# Designing a minibinder against an Acidobacteriota recombinase domain-containing protein

The target was a recombinase domain-containing protein from an Acidobacteriota bacterium.

Target sequence: MAKMERVREEVSAPPAPDYWKRKTDAGWRLAAVEWIREASAETGSSETREQIPYGLKIADDCVHLEAHPIERESLLLMLELIVQDRTLSEVAAELNDRGFRNRRGGEWGPAAVFNLLPRMIEVGPHVFSQDEWAARRRRLFRAV

Starting binder: SKKDFYKKKQEEFERDLRQMFRAYLEKALDSGNPPKLSIEFKKEAKKYFKKMEEELKKYEKKN

Predicted starting complex, target first:
């Protein structure tokens, strides 16, 4: 493996237009970008979510979001298993066993399922109907 | 044993997390504010996870 030198530069203003050319001319390659913003959420700077929330896709009109058919099925399965009191590891295993993969094509793990829970709450009304949620709640309580 | 303690704590954490998730999801579906509820859930879940980590650290120092 080639040894790679890394440099991190703090920016206080947008870089000059020729900044990127100067870096590439000096042999640098962009390895990573870190964005910061003022947030009311506890997301921080760590990678946790994509621009388009999981379960949704951009509609053909390029203006609206709509349900992603396959990702919606994954979310519905996750929801069903969670209401059935399955562990996060069991949820991940079931998704993998049924052939579902995350958006990057990798297998699901319990951490990925855990990180998706806030997203499921955020997008839930766009992905789950109230009837679908109520039906799952009723199945949960049938064991009484 | 230490194995049994860690397993019990993980099961407890996941059980409480699932209950918390159900409550927040229910509120979001009923007429709540889904973006706000998502933020509140994430904050509460992270706080609970951090509390659990501290309990595990205390157990390890005593044993």
């Amino acid at each position: 493996m080639a040894k790679m030198e890394r440099v991190r530069e703090e920016v206080s203003a947008p870089p000059a237009p020729d900044y990127w050319k100067r870096k590439t001319d000096a042999g640098w390659r962009l390895a990573a970008v870190e964005w910061i913003r003022e947030a009311s959420a506890e997301t921080g700077s760590s990678e946790t979510r994509e621009q388009i929330p999981y379960g949704l896709k951009i509609a053909d009109d390029c203006v609206h979001l709509e349900a992603h058919p396959i990702e919606r099925e994954s979310l519905l399965l996750m929801l069903e298993l969670i209401v059935q009191d399955r562990t996060l590891s069991e949820v991940a295993a079931e998704l993998n066993d049924r052939g579902f993969r995350n958006r990057r094509g990798g297998e699901w793990g319990p951490a990925a399922v855990f990180n998706l829970l806030p997203r499921m709450i955020e997008v839930g009304p766009h992905v789950f109907s109230q009837d679908e949620w109520a039906a799952r709640r009723r199945r949960l309580f049938r064991a009484v | 044993s230490k194995k049994d303690f860690y397993k019990k704590k993980q099961e407890e954490f996941e059980r409480d997390l699932r209950q918390m998730f159900r409550a927040y999801l229910e509120k979001a579906l009923d007429s709540g504010n889904p973006p706000k509820l998502s933020i509140e859930f994430k904050k509460e879940a992270k706080k609970y996870f951090k509390k659990m980590e501290e309990e595990l650290k205390k157990y390890e120092k005593k044993n």

All structures and outcomes below are model predictions, and none has been checked by experiment.

## Contacts near the target's Pro118 and Asp85

The first design was p.Phe41Trp, in the binder's second helix, where phenylalanine lay against the target's Leu117, Pro118 and Ile121. The calculation strongly disfavored it. Tryptophan reached the same residues, so the contacts alone did not explain the drop, though its larger ring may have fitted less comfortably.

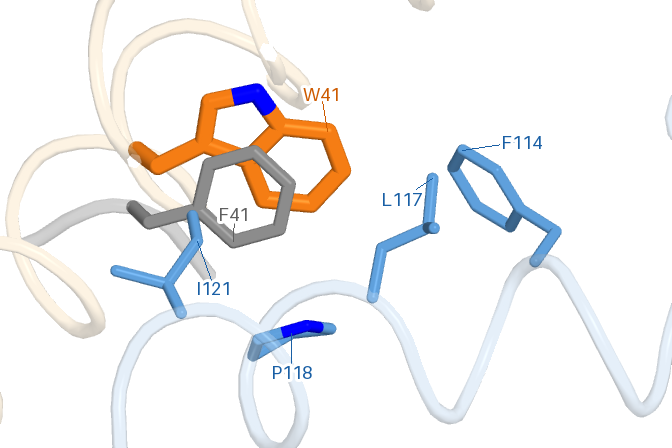
The p.Phe41Trp substitution beside the target's Phe114, Leu117, Pro118 and Ile121, with the old side chain gray, the new one orange and target residues blue. These views use one predicted model apiece and draw its polar contacts as dashes; only those that persist from model to model count as bonds in the text.

In p.Arg18Leu + p.Arg22Met + p.Glu26Ile + p.Lys43Asp, the binder's arginines had both formed salt bridges with the target's Asp85, and Glu26 with its Arg137. Lys43 had no stable partner. The set was expected to hurt. The binder adopted a different pose, with Leu18 against the target's Ile82, Leu88 and Leu117, and Met22 and Ile26 near its Ile121 and Leu140. These hydrophobic contacts apparently did not repay the lost charge pairs.

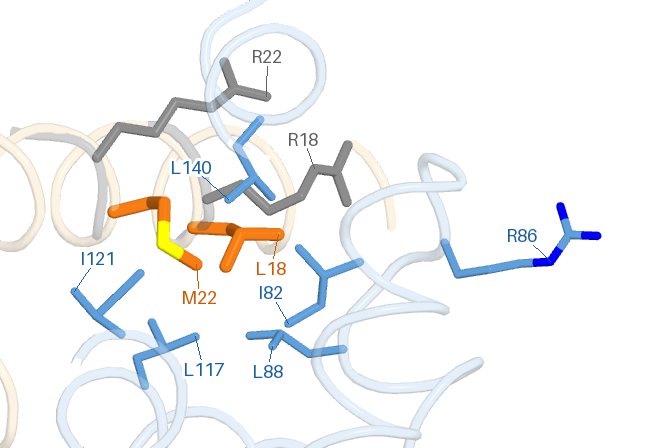
The p.Arg18Leu and p.Arg22Met substitutions near the target's Ile82, Leu88, Leu117 and Leu140, with the old binder overlaid on the new pose.

Next came p.Arg18Tyr + p.Phe21Tyr + p.Glu26Asp + p.Leu29Ile. Arg18 and Glu26 supplied salt bridges, Phe21 filled a patch formed by the target's Leu79, Ile82, Leu117, Met120 and Ile121, and Leu29 met its Pro125 and Trp133. This was expected to hurt badly, and the binder could not be placed reliably. Losing a charge pair while pushing a hydroxyl into a greasy patch was one possible cause.

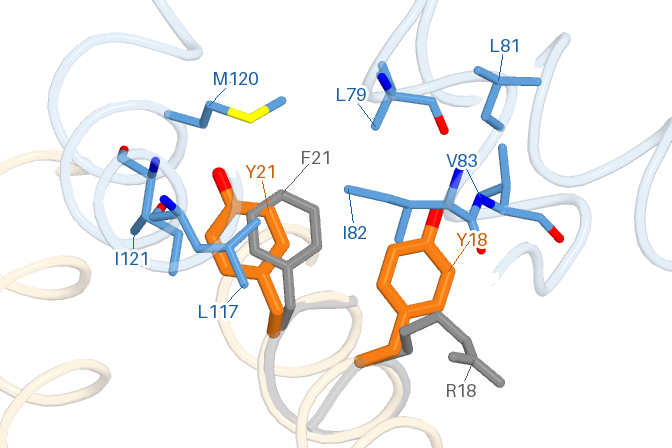
The p.Phe21Tyr and p.Arg18Tyr substitutions, overlaid on the earlier pose near the target's Leu79, Ile82, Leu117 and Ile121.

## Around the target's Ile121 and along helix 1

The single substitution p.Leu37Phe altered a binder residue that only grazed the target's Ile121. It was heavily disfavored, leaving no dependable model of the complex. So little contact could hardly explain that; perhaps the ring disturbed the fit between the binder's own helices.

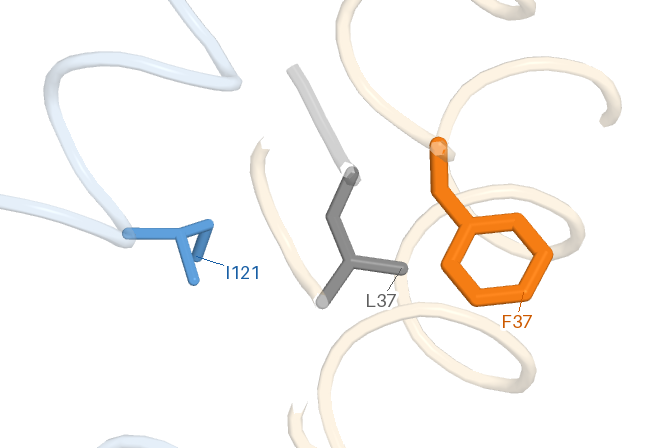
The p.Leu37Phe substitution beside the target's Ile121.

With p.Glu14Gln + p.Arg18Phe + p.Glu26Asp + p.Lys43Pro, the salt-bridging Arg18 and Glu26 changed again. Glu14 had brushed the target's Thr87 and Leu88, while Lys43 had no lasting contact. The calculation disfavored the design by a wide margin and left its pose uncertain. Phenylalanine could not pair with the target's Asp85, and proline, lacking a backbone NH, may have broken helix 2.

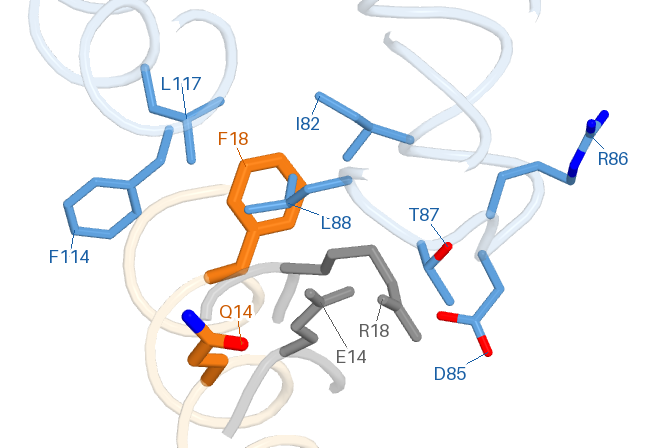
The p.Arg18Phe and p.Glu14Gln substitutions, overlaid on the earlier pose near the target's Ile82, Asp85, Arg86, Thr87 and Leu88.

The binder's Tyr24, which rested against the target's Ile121, was changed alone in p.Tyr24Ile. This was expected to hurt greatly, and no trustworthy pose emerged. A shorter, β-branched side chain probably could not replace the ring's broad surface, either against the target or within the binder.

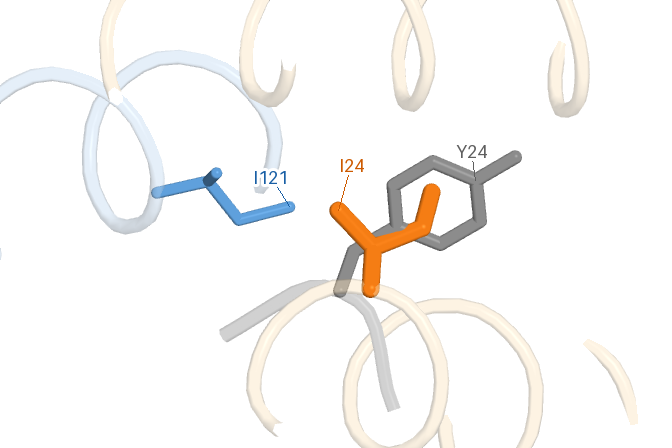
The p.Tyr24Ile substitution, overlaid on the earlier pose beside the target's Ile121.

The design p.Glu26Lys + p.Asp30Asn + p.Ser38Pro + p.Phe41Leu spanned both helices. Glu26 had paired with the target's Arg137, and Asp30 had no regular partner. Ser38 had hydrogen-bonded to the backbone of the target's Pro118 and touched Ile121 and Glu122, with Phe41 alongside. The combination was sharply disfavored, with no clear binding mode. Lysine would face a like charge and proline could not donate that hydrogen bond, but neither effect was isolated.

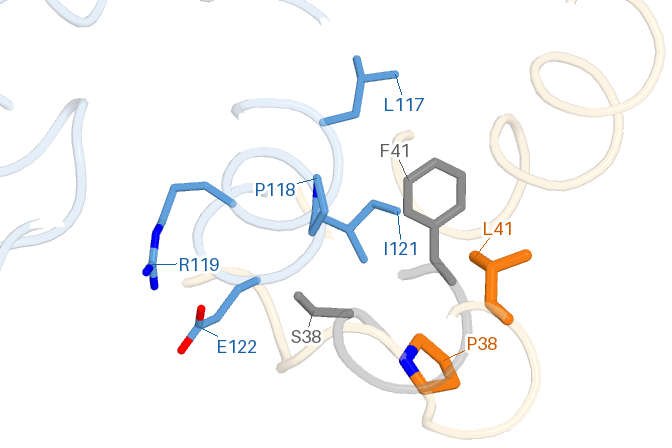
The p.Phe41Leu and p.Ser38Pro substitutions, overlaid on the earlier pose near the target's Leu117, Pro118, Ile121 and Glu122.

## The hydrophobic patch beneath the binder's Phe21

In p.Phe21Tyr + p.Arg22Glu + p.Ser38Gln + p.Lys46Glu, Phe21 had occupied the hydrophobic patch, Arg22 had paired with the target's Asp85, and Ser38 had bonded to its Pro118 backbone. Lys46 made no consistent contact. These substitutions were expected to hurt severely, and the placement became unreliable. Glutamate may have repelled Asp85, while glutamine may have been too long for serine's close approach.

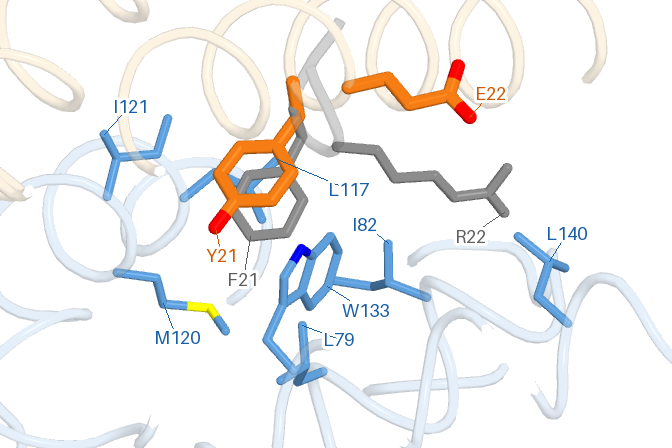
The p.Phe21Tyr and p.Arg22Glu substitutions, overlaid on the earlier pose near the target's Leu79, Ile82, Met120, Ile121 and Leu140.

Then p.Phe21Ala removed only the ring that spanned the target's Leu79, Ile82, Leu117, Met120 and Ile121. The calculation disfavored it. Alanine reached just Leu117, and the binder's Leu17 lost its own contact with that residue. The ring thus seemed both to fill the patch and to help seat its helix.

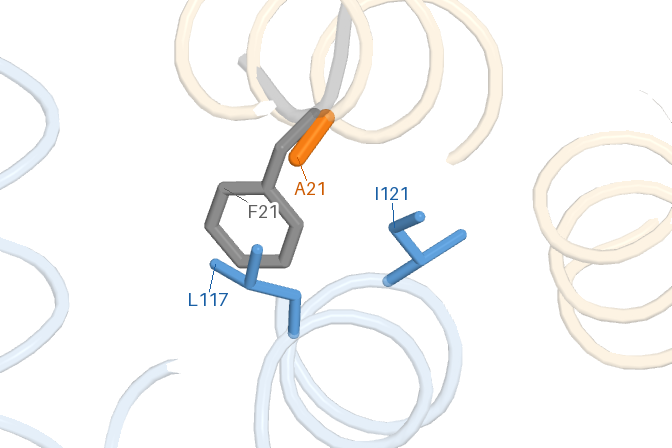
The p.Phe21Ala substitution near the target's Leu117 and Ile121, with the old binder overlaid on the new pose.

The substitutions p.Phe21Arg + p.Tyr24Lys + p.Phe41Ile + p.Lys42His replaced the aromatic residues surrounding the target's Ile121, plus a lysine that leaned on its Pro118. The design was very strongly disfavored and had no convincing pose. Positive charges on the binder's hydrophobic face would probably have been costly to bury.

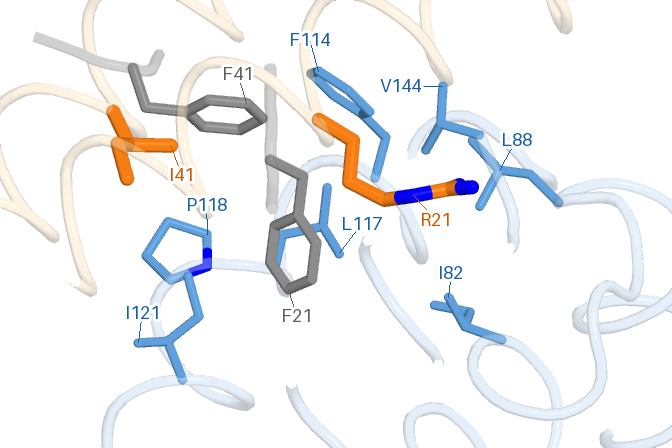
The p.Phe21Arg and p.Phe41Ile substitutions near the target's Ile82, Phe114, Leu117, Pro118 and Ile121.

## The periphery and the ends of the binding face

The binder's Met52, far along helix 2, had no persistent contact with the target before p.Met52Tyr. This substitution was expected to help, and the design became the current lead. Tyrosine stayed clear of the target too, but the binder's Arg22 gained contact with the target's Asp85 and Leu140, and Leu29 with its Arg137. Any benefit was presumably indirect, perhaps through packing within the binder.

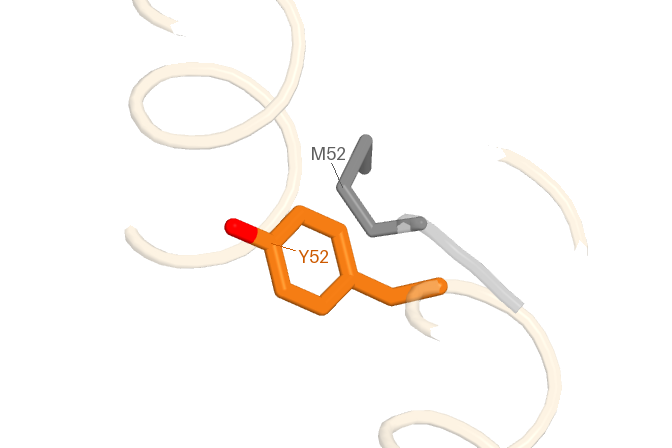
The p.Met52Tyr substitution, with no target residue close enough to draw.

On that background came p.Arg18Gln + p.Phe21Asp + p.Asp30Lys + p.Lys42Val. In the current lead, Arg18 paired with the target's Asp85 and Asp30 with its Arg137, while Phe21 covered the patch and Lys42 met Pro118. The set was expected to hurt a great deal, and the complex could not be modelled with confidence. Removing salt bridges while placing a carboxylate among hydrophobic residues offered a likely explanation.

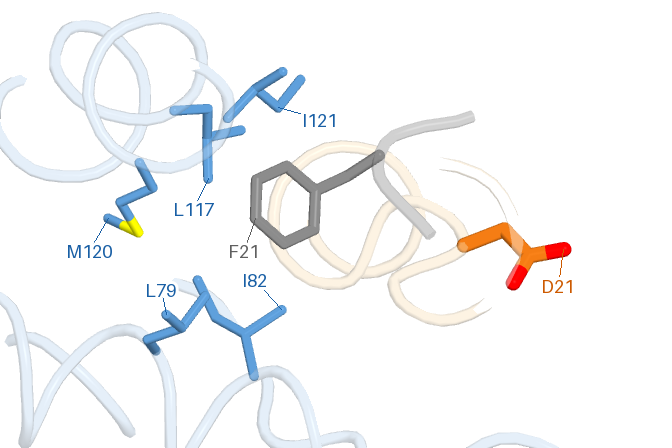
The p.Phe21Asp substitution, overlaid on the earlier pose near the target's Leu79, Ile82, Leu117, Met120 and Ile121.

Both ends of helix 1's binding face changed in p.Gln10Tyr + p.Glu14Asp + p.Leu29Ile + p.Asp30Gln. Gln10 had skimmed the target's Ser89, and Glu14 its Thr87, Leu88 and Ser89. Leu29 had touched the target's Pro125, Trp133 and Arg137, the last also Asp30's salt-bridge partner. The calculation favored this design, which took over as the current lead with Tyr52 retained.

Tyr10 now hydrogen-bonded to the target's Ser89, while Asp14 lay against Thr87 and bonded to the Leu88 backbone, whose NH suits a carboxylate. Ile29 nestled among the target's Pro125, Phe128, Gln130 and Trp133. Gln30 gave up the salt bridge and only skirted Gln130. Elsewhere, the binder's Arg18 gained a hydrogen bond to the target's Asp85 backbone, and Glu26 reached its Trp133. Firmer contacts at both ends may have outweighed the lost charge pair, although no single substitution could be credited.

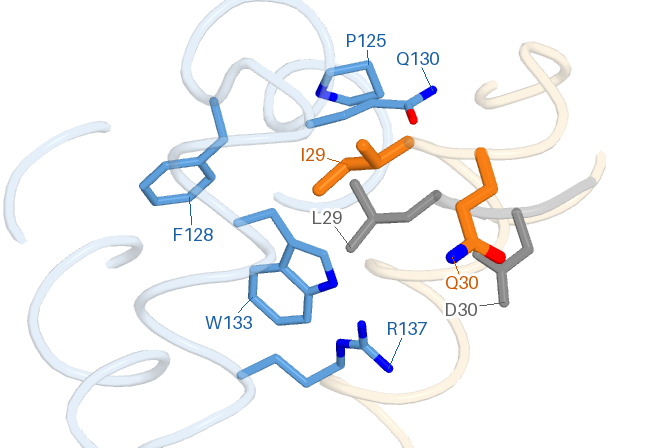
The p.Leu29Ile and p.Asp30Gln substitutions near the target's Pro125, Phe128, Gln130, Trp133 and Arg137.

## The central face and its flanks

In p.Asp14Gln + p.Phe21Gly + p.Leu25Met + p.Leu37Pro, Asp14 had bonded to the target's Leu88 backbone and Phe21 had filled the patch. Leu25 had met the target's Gly124 and Trp133, and Leu37 the edge of Ile121. The design was strongly disfavored, its position unresolved. Glycine would empty the patch, and both glycine and proline tend to destabilize helices.

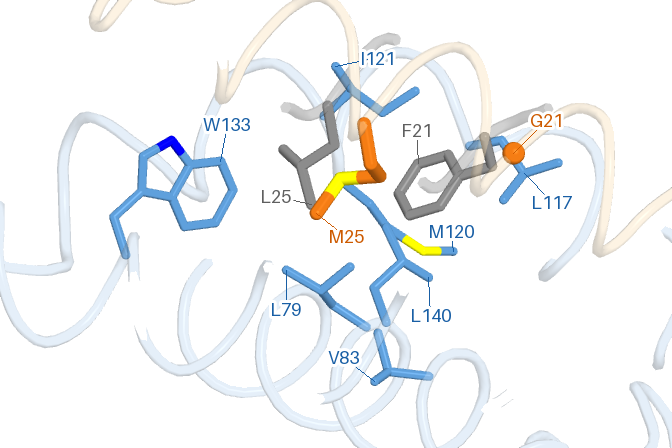
The p.Leu25Met and p.Phe21Gly substitutions near the target's Leu79, Val83, Met120, Ile121 and Trp133.

The design p.Phe21Gln + p.Ala28Glu + p.Leu37Phe + p.Lys42Leu replaced the central ring and the binder residues touching the target's Pro125, Ile121 (lightly) and Pro118, respectively. It was expected to hurt substantially, and no credible pose was found. Polar side chains at 21 and 28 probably suited their nonpolar surroundings poorly, and Phe37 had already been disfavored alone.

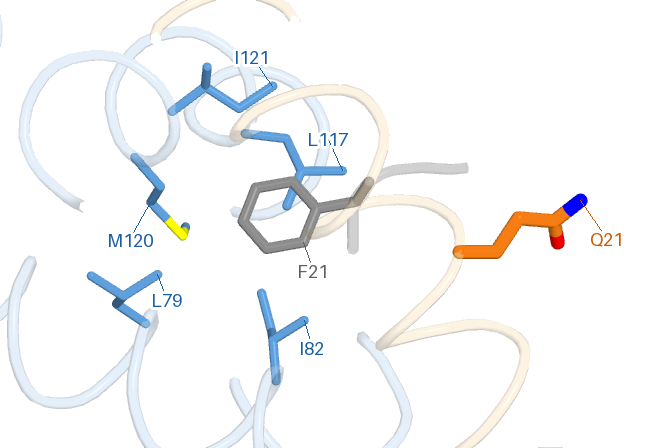
The p.Phe21Gln substitution, overlaid on the earlier pose near the target's Leu79, Ile82, Leu117, Met120 and Ile121.

Before p.Asp14Gly + p.Ile29Val + p.Phe41His + p.Phe49His, the binder's Asp14 held the target's Leu88 backbone and Ile29 sat by its Trp133. Phe41 covered the target's Leu117, Pro118 and Ile121, and Phe49 just reached Phe114. The calculation weighed heavily against the set and gave no settled pose. Each replacement was smaller or more polar, so several losses may have added up.

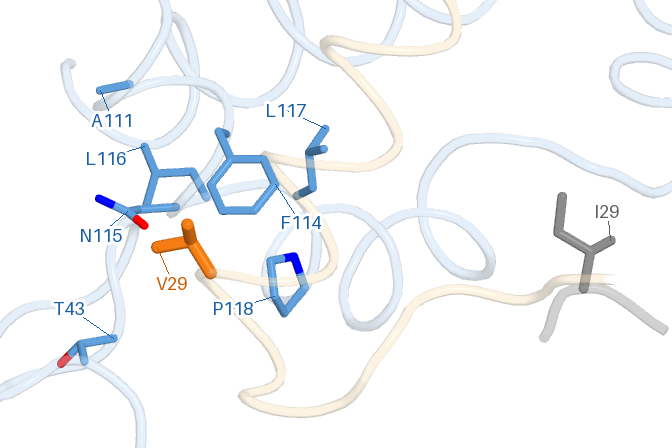
The p.Ile29Val substitution, overlaid on the earlier pose, with the target's Ala111, Phe114, Leu117 and Pro118 among the residues drawn.

Another combination, p.Phe21Val + p.Ile29Thr + p.Gln30Asn + p.Leu37Phe, changed the residues on the hydrophobic patch and beside the target's Trp133, along with those glancing off its Gln130 and Ile121. This was expected to hurt considerably, and the docking was uncertain. Valine was probably too short to span the patch, though Phe37 might have sufficed to cause the drop.

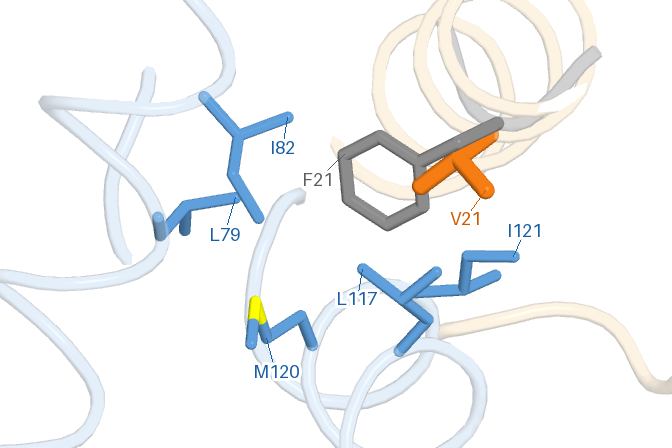
The p.Phe21Val substitution, overlaid on the earlier pose near the target's Leu79, Ile82, Leu117, Met120 and Ile121.

The substitution p.Tyr6Phe removed a hydroxyl from a binder residue with no sustained target contact. It was expected to make little difference, and the current lead was kept. Phe6 also stayed off the target, which fitted the neutral result, although the binder's Ser38 lost some packing against the target's Pro118.

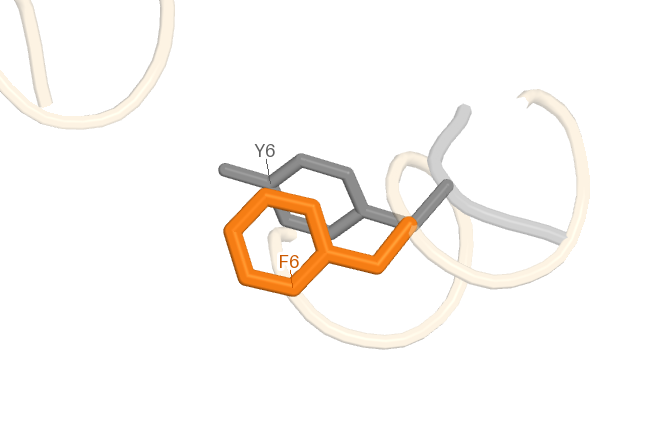
The p.Tyr6Phe substitution, with no target residue close enough to draw.

## What the target's surface asked of a binder

The best design overall carried p.Gln10Tyr + p.Glu14Asp + p.Leu29Ile + p.Asp30Gln + p.Met52Tyr. It was favored over the starting binder, and its interface was predicted with confidence.

Final binder: SKKDFYKKKYEEFDRDLRQMFRAYLEKAIQSGNPPKLSIEFKKEAKKYFKKYEEELKKYEKKN

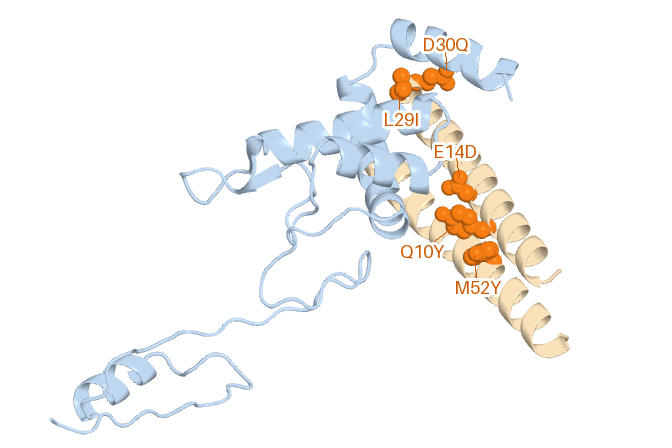
The final complex, with the target pale blue, the binder pale orange and side chains that differ from the start as orange spheres.

The predictions favored an aromatic center: the binder's Phe21 in the patch between the target's Leu79 and Ile121, Tyr24 against Ile121, and Phe41 over Leu117 and Pro118. The binder's Phe13 and Leu17 extended this hydrophobic face to the target's Phe114, while Leu25 and Ile29 carried it to Trp133.

Around that center, the favored designs kept complementary polar groups: Arg18 and Arg22 for the target's Asp85, Glu26 for its Arg137, and a small hydrogen-bond donor, Ser38, for its Pro118 backbone. The gains came at the margins, from Tyr52 away from the target and from the joint change that brought Tyr10 and Asp14 to the target's Leu88 and Ser89 and Ile29 to its Phe128.

The calculation argued against shrinking Phe21, replacing Tyr24 with isoleucine, or enlarging Leu37 or Phe41. Less directly, because these came in combinations, it also disfavored polar residues at the center, prolines within the helices, and removing or reversing the charges that faced the target's Asp85.